# Reading a nanobody interface, change by change

The starting design is a 119-residue nanobody that sits against helix, strand and loop residues of its target, a bacterial YokE-like PH domain-containing protein. All structures and binding effects here come from computation rather than measurement.

Target sequence: MKFKVYDLNTINQAKAELGFNPNSLNLTVFLGPGNTAAMISYLTMFARDYYNLSFEQNGLLLIKRSKATNKLIKEDYTFIPNEEIQSIQFKSGLLMHRLFVTDRSGKRTIFRTSRFWLGIPWQAQSVKQVADSYGRQ

Starting nanobody: QVQLVESGGGLVQPGGSLRLSCAASGSISSLNLMGWYRQAPGEQRESVASMDKFGKIYYADSVKGRFTISRDNAKNTVALQMNSLKPEDTAVYYCHAQYLPDSTYFFYWGQGTQVTVSS

The predicted pose of the binder on its target:
């Protein structure tokens, strides 16, 4: 099963319209409540922010997804330049994987992702490529 | 700790040439990627050229055919031969390296060297 909002052509077109490489690696990720907030599972389902993360030559590009439609919101993007990054680490988990991005001030952002995502047939390969680049399994 | 030391910057006339060099030192066994970024005043830092440990090369479109990157893995050095320089190439050039000592991918930068292309 394949959903149009996750189609690579749609994602890569949005990236190109923002001036980024349409062939760069994409990964579906989310930011959400930490372990403490996970105990309020009903509310944490709506607190998650979903993004397309792409690995650009000059940094990391995050394009937020609409909670209502899952469409990319091109106007709500963040670019993290490589010169602001201290380190990247990928940690595999049983159900979820974590991508740690540490900036030069030591602040850590934890992106969560999964190898399998309904309607995203390319996600498993993207997770494999990120793991090979930034972690050990 | 990894340290990157650049050399070779300076002032040249349009059409001239410069060669930048960067040496990595410290407690490293191997580097994954080495390369060059540049930053002009008021602009974001951009990748100019890079080479990974397998020899895969990237060049920015604006420098293709004029710049040549080379790498000596035994010495952990990277060089950038810059020919046919234009005023638009004026920037601070930063050596960049990425090192993966375990499961963490660290990003390193040199202090930068000024390249000025002016008549």
């Amino acid at each position: 099963m394949k959903f149009k909002v996750y189609d690579l052509n749609t994602i890569n077109q949005a990236k190109a319209e923002l001036g980024f490489n349409p062939n760069s690696l994409n990964l579906t990720v989310f930011l959400g409540p930490g372990n403490t907030a996970a105990m309020i599972s009903y509310l944490t389902m709506f607190a998650r922010d979903y993004y397309n993360l792409s690995f650009e030559q000059n940094g990391l590009l995050l394009i937020k997804r609409s909670k209502a439609t899952n469409k990319l919101i091109k106007e709500d993007y963040t670019f993290i330049p490589n010169e602001e990054i201290q380190s990247i680490q990928f940690k595999s988990g049983l159900l979820m994987h974590r991508l740690f991005v540490t900036d030069r001030s030591g602040k850590r952002t934890i992106f969560r992702t999964s190898r399998f995502w309904l309607g995203i047939p390319w996600q498993a390969q993207s997770v494999k490529q990120v793991a090979d680049s930034y972690g050990r399994q | 700790q990894v340290q990157l030391v650049e050399s070779g910057g300076g002032l040249v006339q349009p059409g001239g040439s410069l060669r930048l060099s960067c040496a990595a030192s410290g407690s490293i066994s191997s580097l994954n990627l080495m390369g060059w970024y540049r930053q002009a005043p008021g602009e974001q830092r951009e990748s100019v050229a890079s080479m990974d440990k397998f020899g895969k090369i990237y060049y920015a479109d604006s420098v293709k055919g004029r710049f040549t990157i080379s790498r000596d893995n035994a010495k952990n050095t990277v060089a950038l031969q810059m020919n046919s320089l234009k005023p638009e190439d004026t920037a601070v050039y930063y050596c960049h390296a990425q090192y993966l000592p375990d499961s963490t991918y660290f990003f390193y930068w040199g202090q930068g060297t000024q390249v000025t292309v002016s008549s």

Numbering is sequential along each chain, with no antibody scheme. The binder's CDR3 loop lies along a target strand, where its Tyr105 and Phe107 form backbone hydrogen bonds with the target's Ile88 and Gln86. Framework residues Tyr37, Arg45, Ser47 and Trp109 meet the target's Gln57, Asn58, Asn82 and Glu83. Each step modifies the running best, initially this design.

## Step 1: Y58N and F107L

Q: Is the Y58N/F107L variant predicted to bind worse than the running best?

A: Yes, far worse, and it is dropped. The binder's Tyr58, in CDR2, rests on the target's Gln57, while Phe107 nestles against the target's Asn82, Ile85 and Ile88. With both rings gone, the variant cannot be placed reliably. Lost packing is a plausible cause, but neither change is isolated.

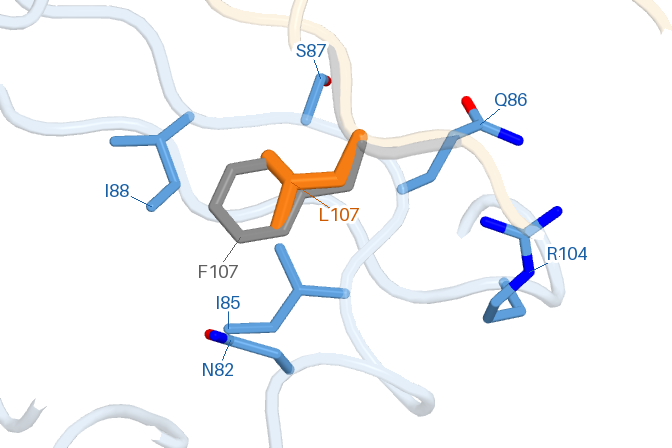
F107L beside the target's Asn82, Ile85 and Ile88, with the old side chain gray, the new one orange and target residues blue. Here and below, any dashes link polar atoms that lie close in one sampled model; the discussion ignores those that don't recur across predictions.

## Step 2: S103N

Q: How would S103N change the modelled interaction with the target?

A: It would strengthen it. In CDR3, Ser103 only grazes the target, whereas Asn103 hydrogen-bonds to the target's Gln89. The longer amide side chain probably reaches a partner that serine's hydroxyl misses. This becomes the running best.

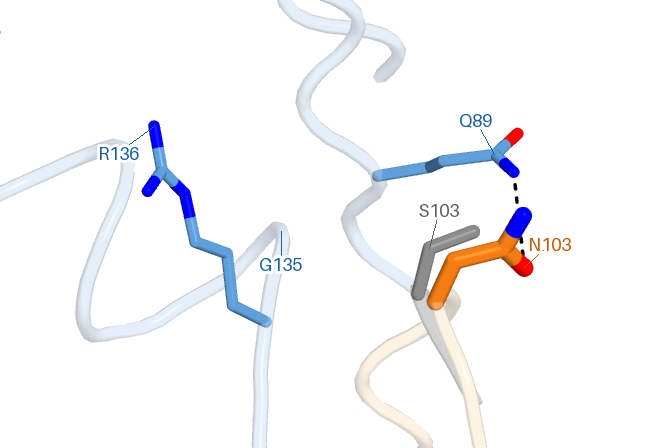
S103N with the target's Gln89, Gly135 and Arg136.

## Step 3: T104Q and Y105L

Q: Do T104Q and Y105L make this binder stickier in the predictions?

A: Yes, stickier, and both CDR3 changes are kept. Thr104 hydrogen-bonds to the target's Gln89; Gln104 bonds to Ser87 instead and lies against both. Leu105 gives up tyrosine's packing against the target's Ile88 but keeps the backbone bond to it and the contact with Tyr134. Glutamine's reach may help, though the credit belongs to the pair.

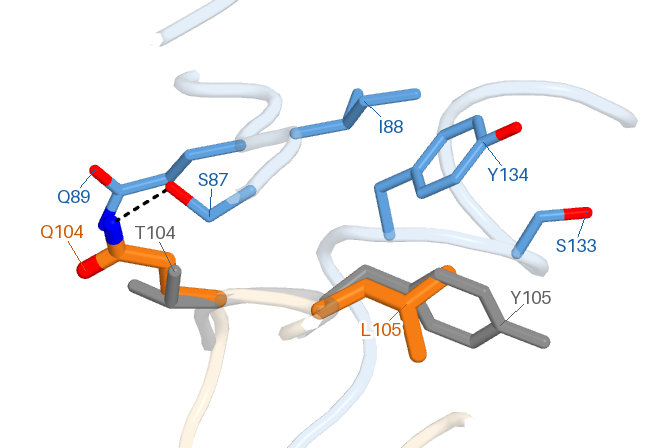
T104Q and Y105L with the target's Ser87, Ile88, Gln89 and Tyr134.

## Step 4: Y58Q

Q: How does the Y58Q variant compare with the running best in predicted affinity?

A: It falls short, so Tyr58 stays. Where the tyrosine leans on the target's Gln57, glutamine hardly reaches it. A flexible polar chain seems a poor substitute for a broad, flat ring.

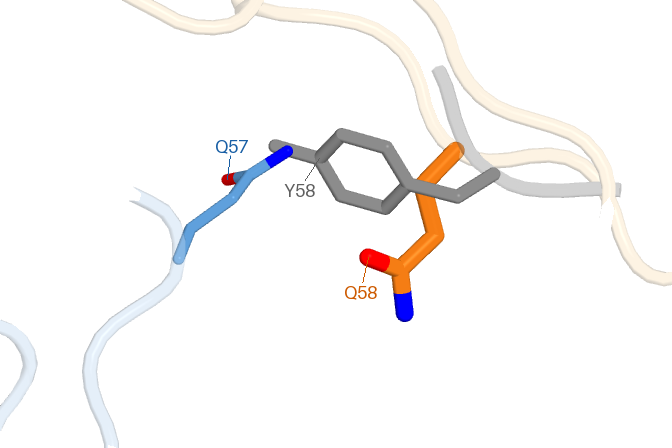
Y58Q beside the target's Gln57.

## Step 5: N103G and F107N

Q: Do N103G and F107N hurt computed binding?

A: Yes, badly, and both are discarded. No dependable binding position emerges. Glycine removes the side chain that bonds to the target's Gln89, and asparagine puts a small polar group where the binder's Phe107 meets the target's Ile85 and Ile88. Either loss could matter.

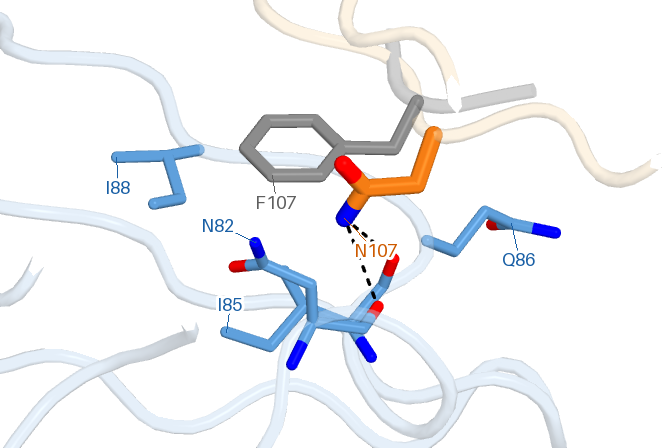
F107N with the target's Asn82, Ile85, Gln86 and Ile88.

## Step 6: D102R and F107L

Q: Is the D102R/F107L variant expected to bind more tightly or more loosely than the running best?

A: Much more loosely, so it is set aside. Its position on the target is uncertain. The binder's Asp102 has no lasting target contact, which casts suspicion on the loss of Phe107, shared with steps 1 and 5. Still, reversing a charge in CDR3 could do harm of its own.

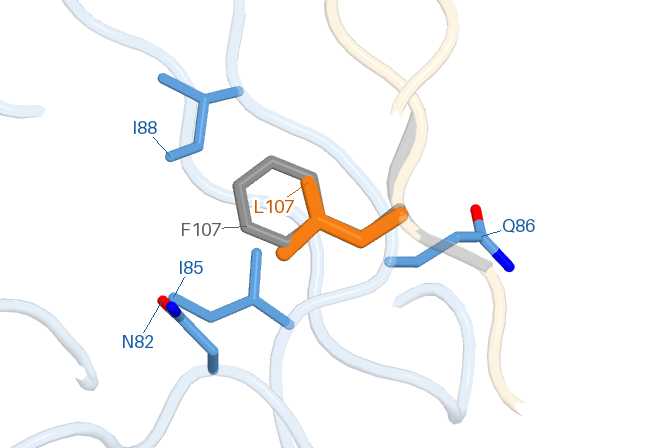
F107L with the target's Asn82, Ile85, Gln86 and Ile88.

## Step 7: N103V and Q104Y

Q: Is the N103V/Q104Y variant a worse binder than the running best in the model?

A: Yes, far worse, with no trustworthy placement, and neither change is kept. Valine's side chain cannot reproduce Asn103's hydrogen bond to the target's Gln89. Tyrosine may be too bulky and rigid to replace Gln104 against the target's Ser87 and Gln89. Their separate effects are unknown.

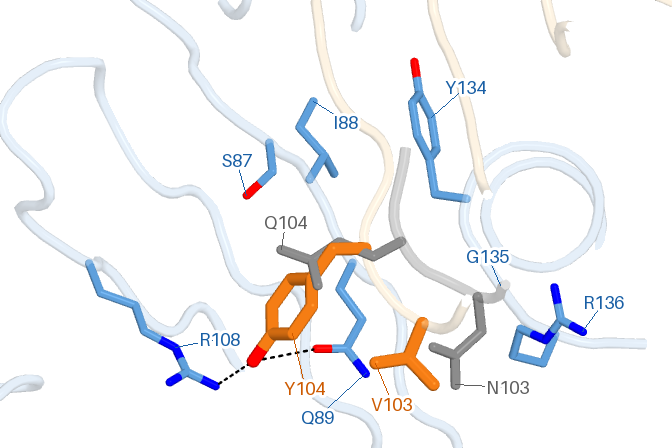
N103V and Q104Y with the target's Ser87, Gln89, Gly135 and Arg136.

## Step 8: P101I and N103Q

Q: How would P101I and N103Q change the predicted interaction?

A: They would strengthen it, giving a new running best. The contacts do not explain why. Neither proline nor isoleucine at binder position 101 touches the target steadily. Gln103 loses asparagine's bond to the target's Gln89, only brushing that residue and Tyr134 through Gln137. Replacing proline might let CDR3 settle differently, but that is conjecture.

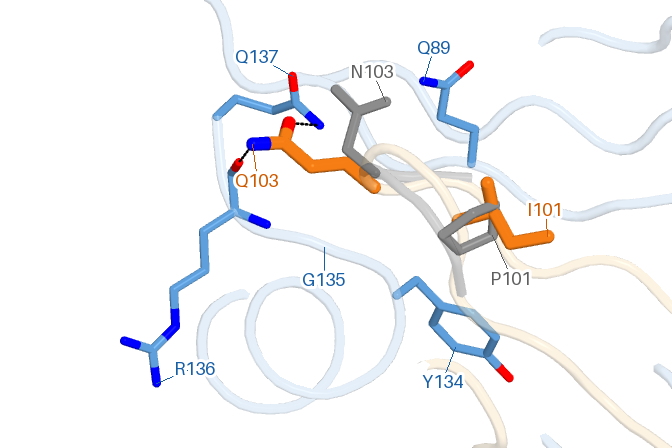
P101I and N103Q with the target's Gln89 and Tyr134 through Gln137.

## Step 9: L105F

Q: Does L105F make the modelled binder stickier?

A: No, much less sticky, so Leu105 remains. Phe105 retains the backbone bond to the target's Ile88 and the packing against Tyr134, and even adds contact with Ser133. These contacts do not account for the drop. Nor is a ring simply forbidden here, since the starting design accommodates tyrosine.

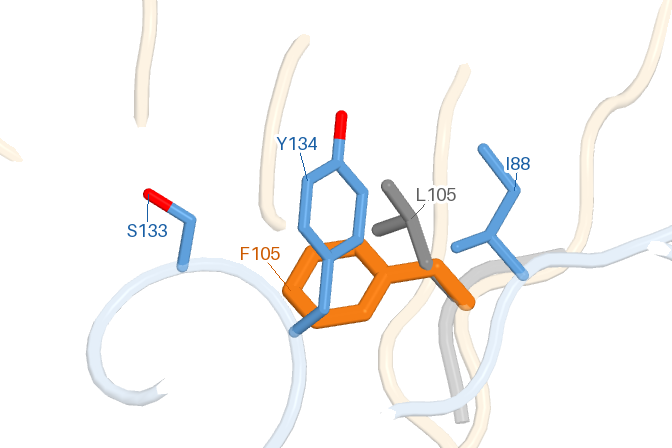
L105F with the target's Ile88, Ser133 and Tyr134.

## Step 10: Y58F

Q: How does the Y58F variant's expected affinity compare with the running best?

A: It matches closely, and the running best is unchanged. Phe58 rests on the target's Gln57 as tyrosine does, while the binder's Gln103 gains contact with the target's Gly135. The ring apparently does the work at position 58, with little need for the hydroxyl.

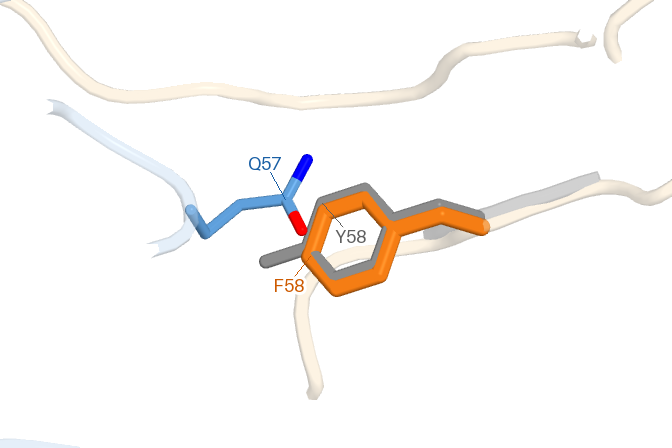
Y58F beside the target's Gln57.

## Step 11: S50A and Y58L

Q: Do S50A and Y58L hurt predicted binding?

A: Yes, they do, and both are dropped. In CDR2, Ser50 skims the target's Gln57 and Tyr58 lies against it; neither replacement holds a steady contact. The binder's Gln103 again picks up the target's Gly135, without making up the difference. Losing the ring is the likelier cause, although S50A may contribute.

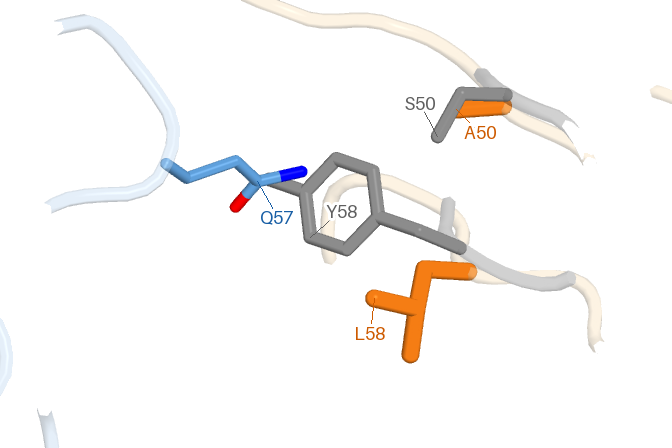
S50A and Y58L near the target's Gln57.

## Step 12: Y58V

Q: Does the Y58V variant bind more tightly or more loosely than the running best, as computed?

A: More loosely, so tyrosine stays. The short, branched Val58 scarcely meets the target's Gln57. Taken with the other substitutions here, this suggests that the position needs an aromatic face and that hydrophobicity alone is insufficient.

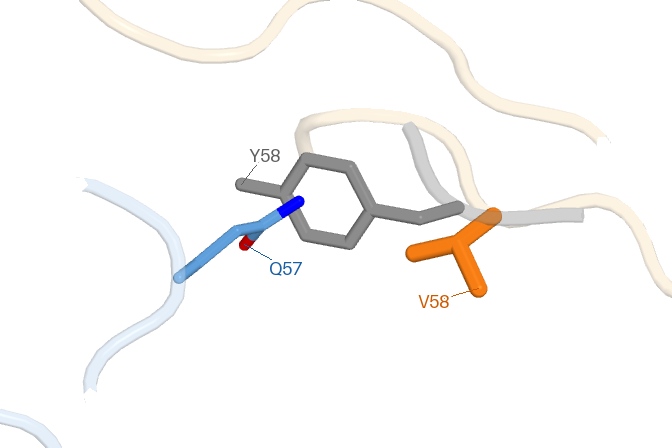
Y58V beside the target's Gln57.

## Step 13: F106G

Q: Is the F106G variant predicted to be worse at binding than the running best?

A: Yes, far worse, and Phe106 is retained. Its ring covers the target's Ser87, and without it the model finds no convincing arrangement. Glycine removes that packing and may also loosen CDR3 between the two residues whose backbones pair with the target strand.

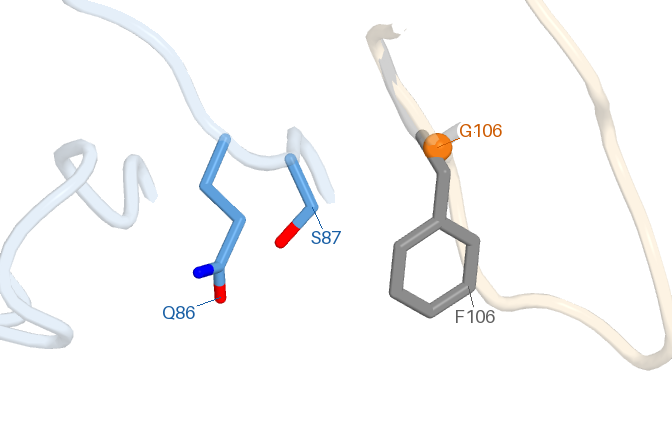
F106G laid onto the earlier design's pose, with the target's Gln86 and Ser87.

## Step 14: Q103S

Q: How would Q103S change the computed interaction?

A: It likely wouldn't change its strength, so Gln103 stays. Serine trades glutamine's glancing contacts for packing against the target's Gly135 and a hydrogen bond to the backbone of Arg136. An added bond need not bring a net gain, perhaps because water competes for the same groups.

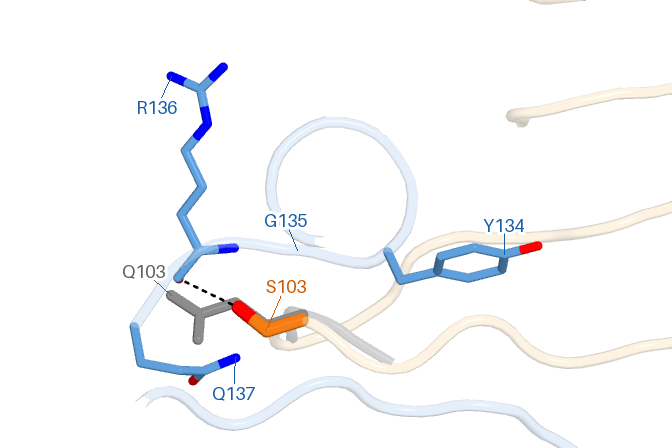
Q103S with the target's Tyr134, Gly135, Arg136 and Gln137.

## Step 15: L100Y

Q: Does L100Y make this binder stickier in the model?

A: Yes, stickier, and it is kept. In CDR3, Leu100 just grazes the target's Tyr134. Tyr100 hydrogen-bonds to the backbone of the target's Ser133 and lies against Gln137, so its longer, hydroxyl-tipped side chain probably supplies a new anchor. Nearby, the binder's Phe106 gains packing against the target's Gln86, while Gln104 loses its packing against Ser87.

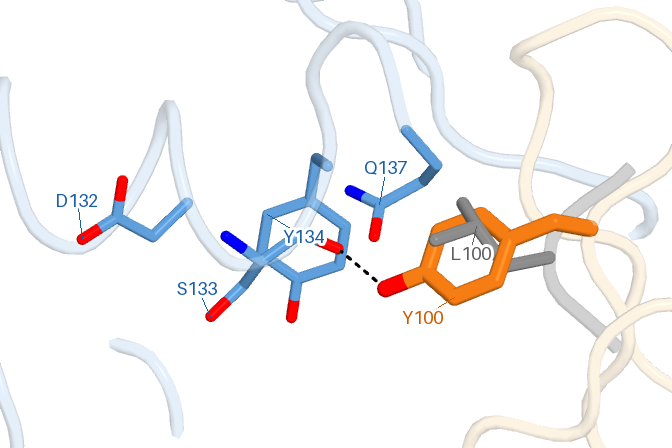
L100Y with the target's Asp132, Ser133, Tyr134 and Gln137.

## What this target wants

The best design overall comes from step 15 and carries L100Y, P101I, S103Q, T104Q and Y105L. It is predicted to bind far better than the start, with a confidently modelled interface.

Final nanobody: QVQLVESGGGLVQPGGSLRLSCAASGSISSLNLMGWYRQAPGEQRESVASMDKFGKIYYADSVKGRFTISRDNAKNTVALQMNSLKPEDTAVYYCHAQYYIDQQLFFYWGQGTQVTVSS

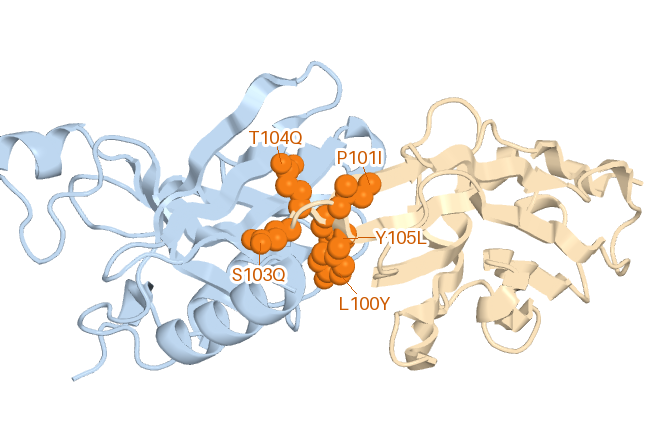
The final complex, with the target pale blue, the binder pale orange and side chains that differ from the start as orange spheres.

The predictions favor a CDR3 that pairs its backbone with the target's Gln86 and Ile88. On the binder, they favor Phe106 over the target's Gln86 and Ser87, and Phe107 against Asn82, Ile85 and Ile88, although Phe107 is only ever replaced alongside another change. Binder position 58 needs an aromatic ring against the target's Gln57, and Tyr100 adds a hold on the target's Ser133 and Gln137.

Gln104 and Leu105 are favored as a pair, and position 103 accepts polar side chains of different lengths. The binder's framework contacts persist untested, and its Lys53 bonds to the target's Gln137 in the final model.

The predictions argue against removing the binder's rings at 58, 106 or 107, placing phenylalanine at 105, or combining Val103 with Tyr104.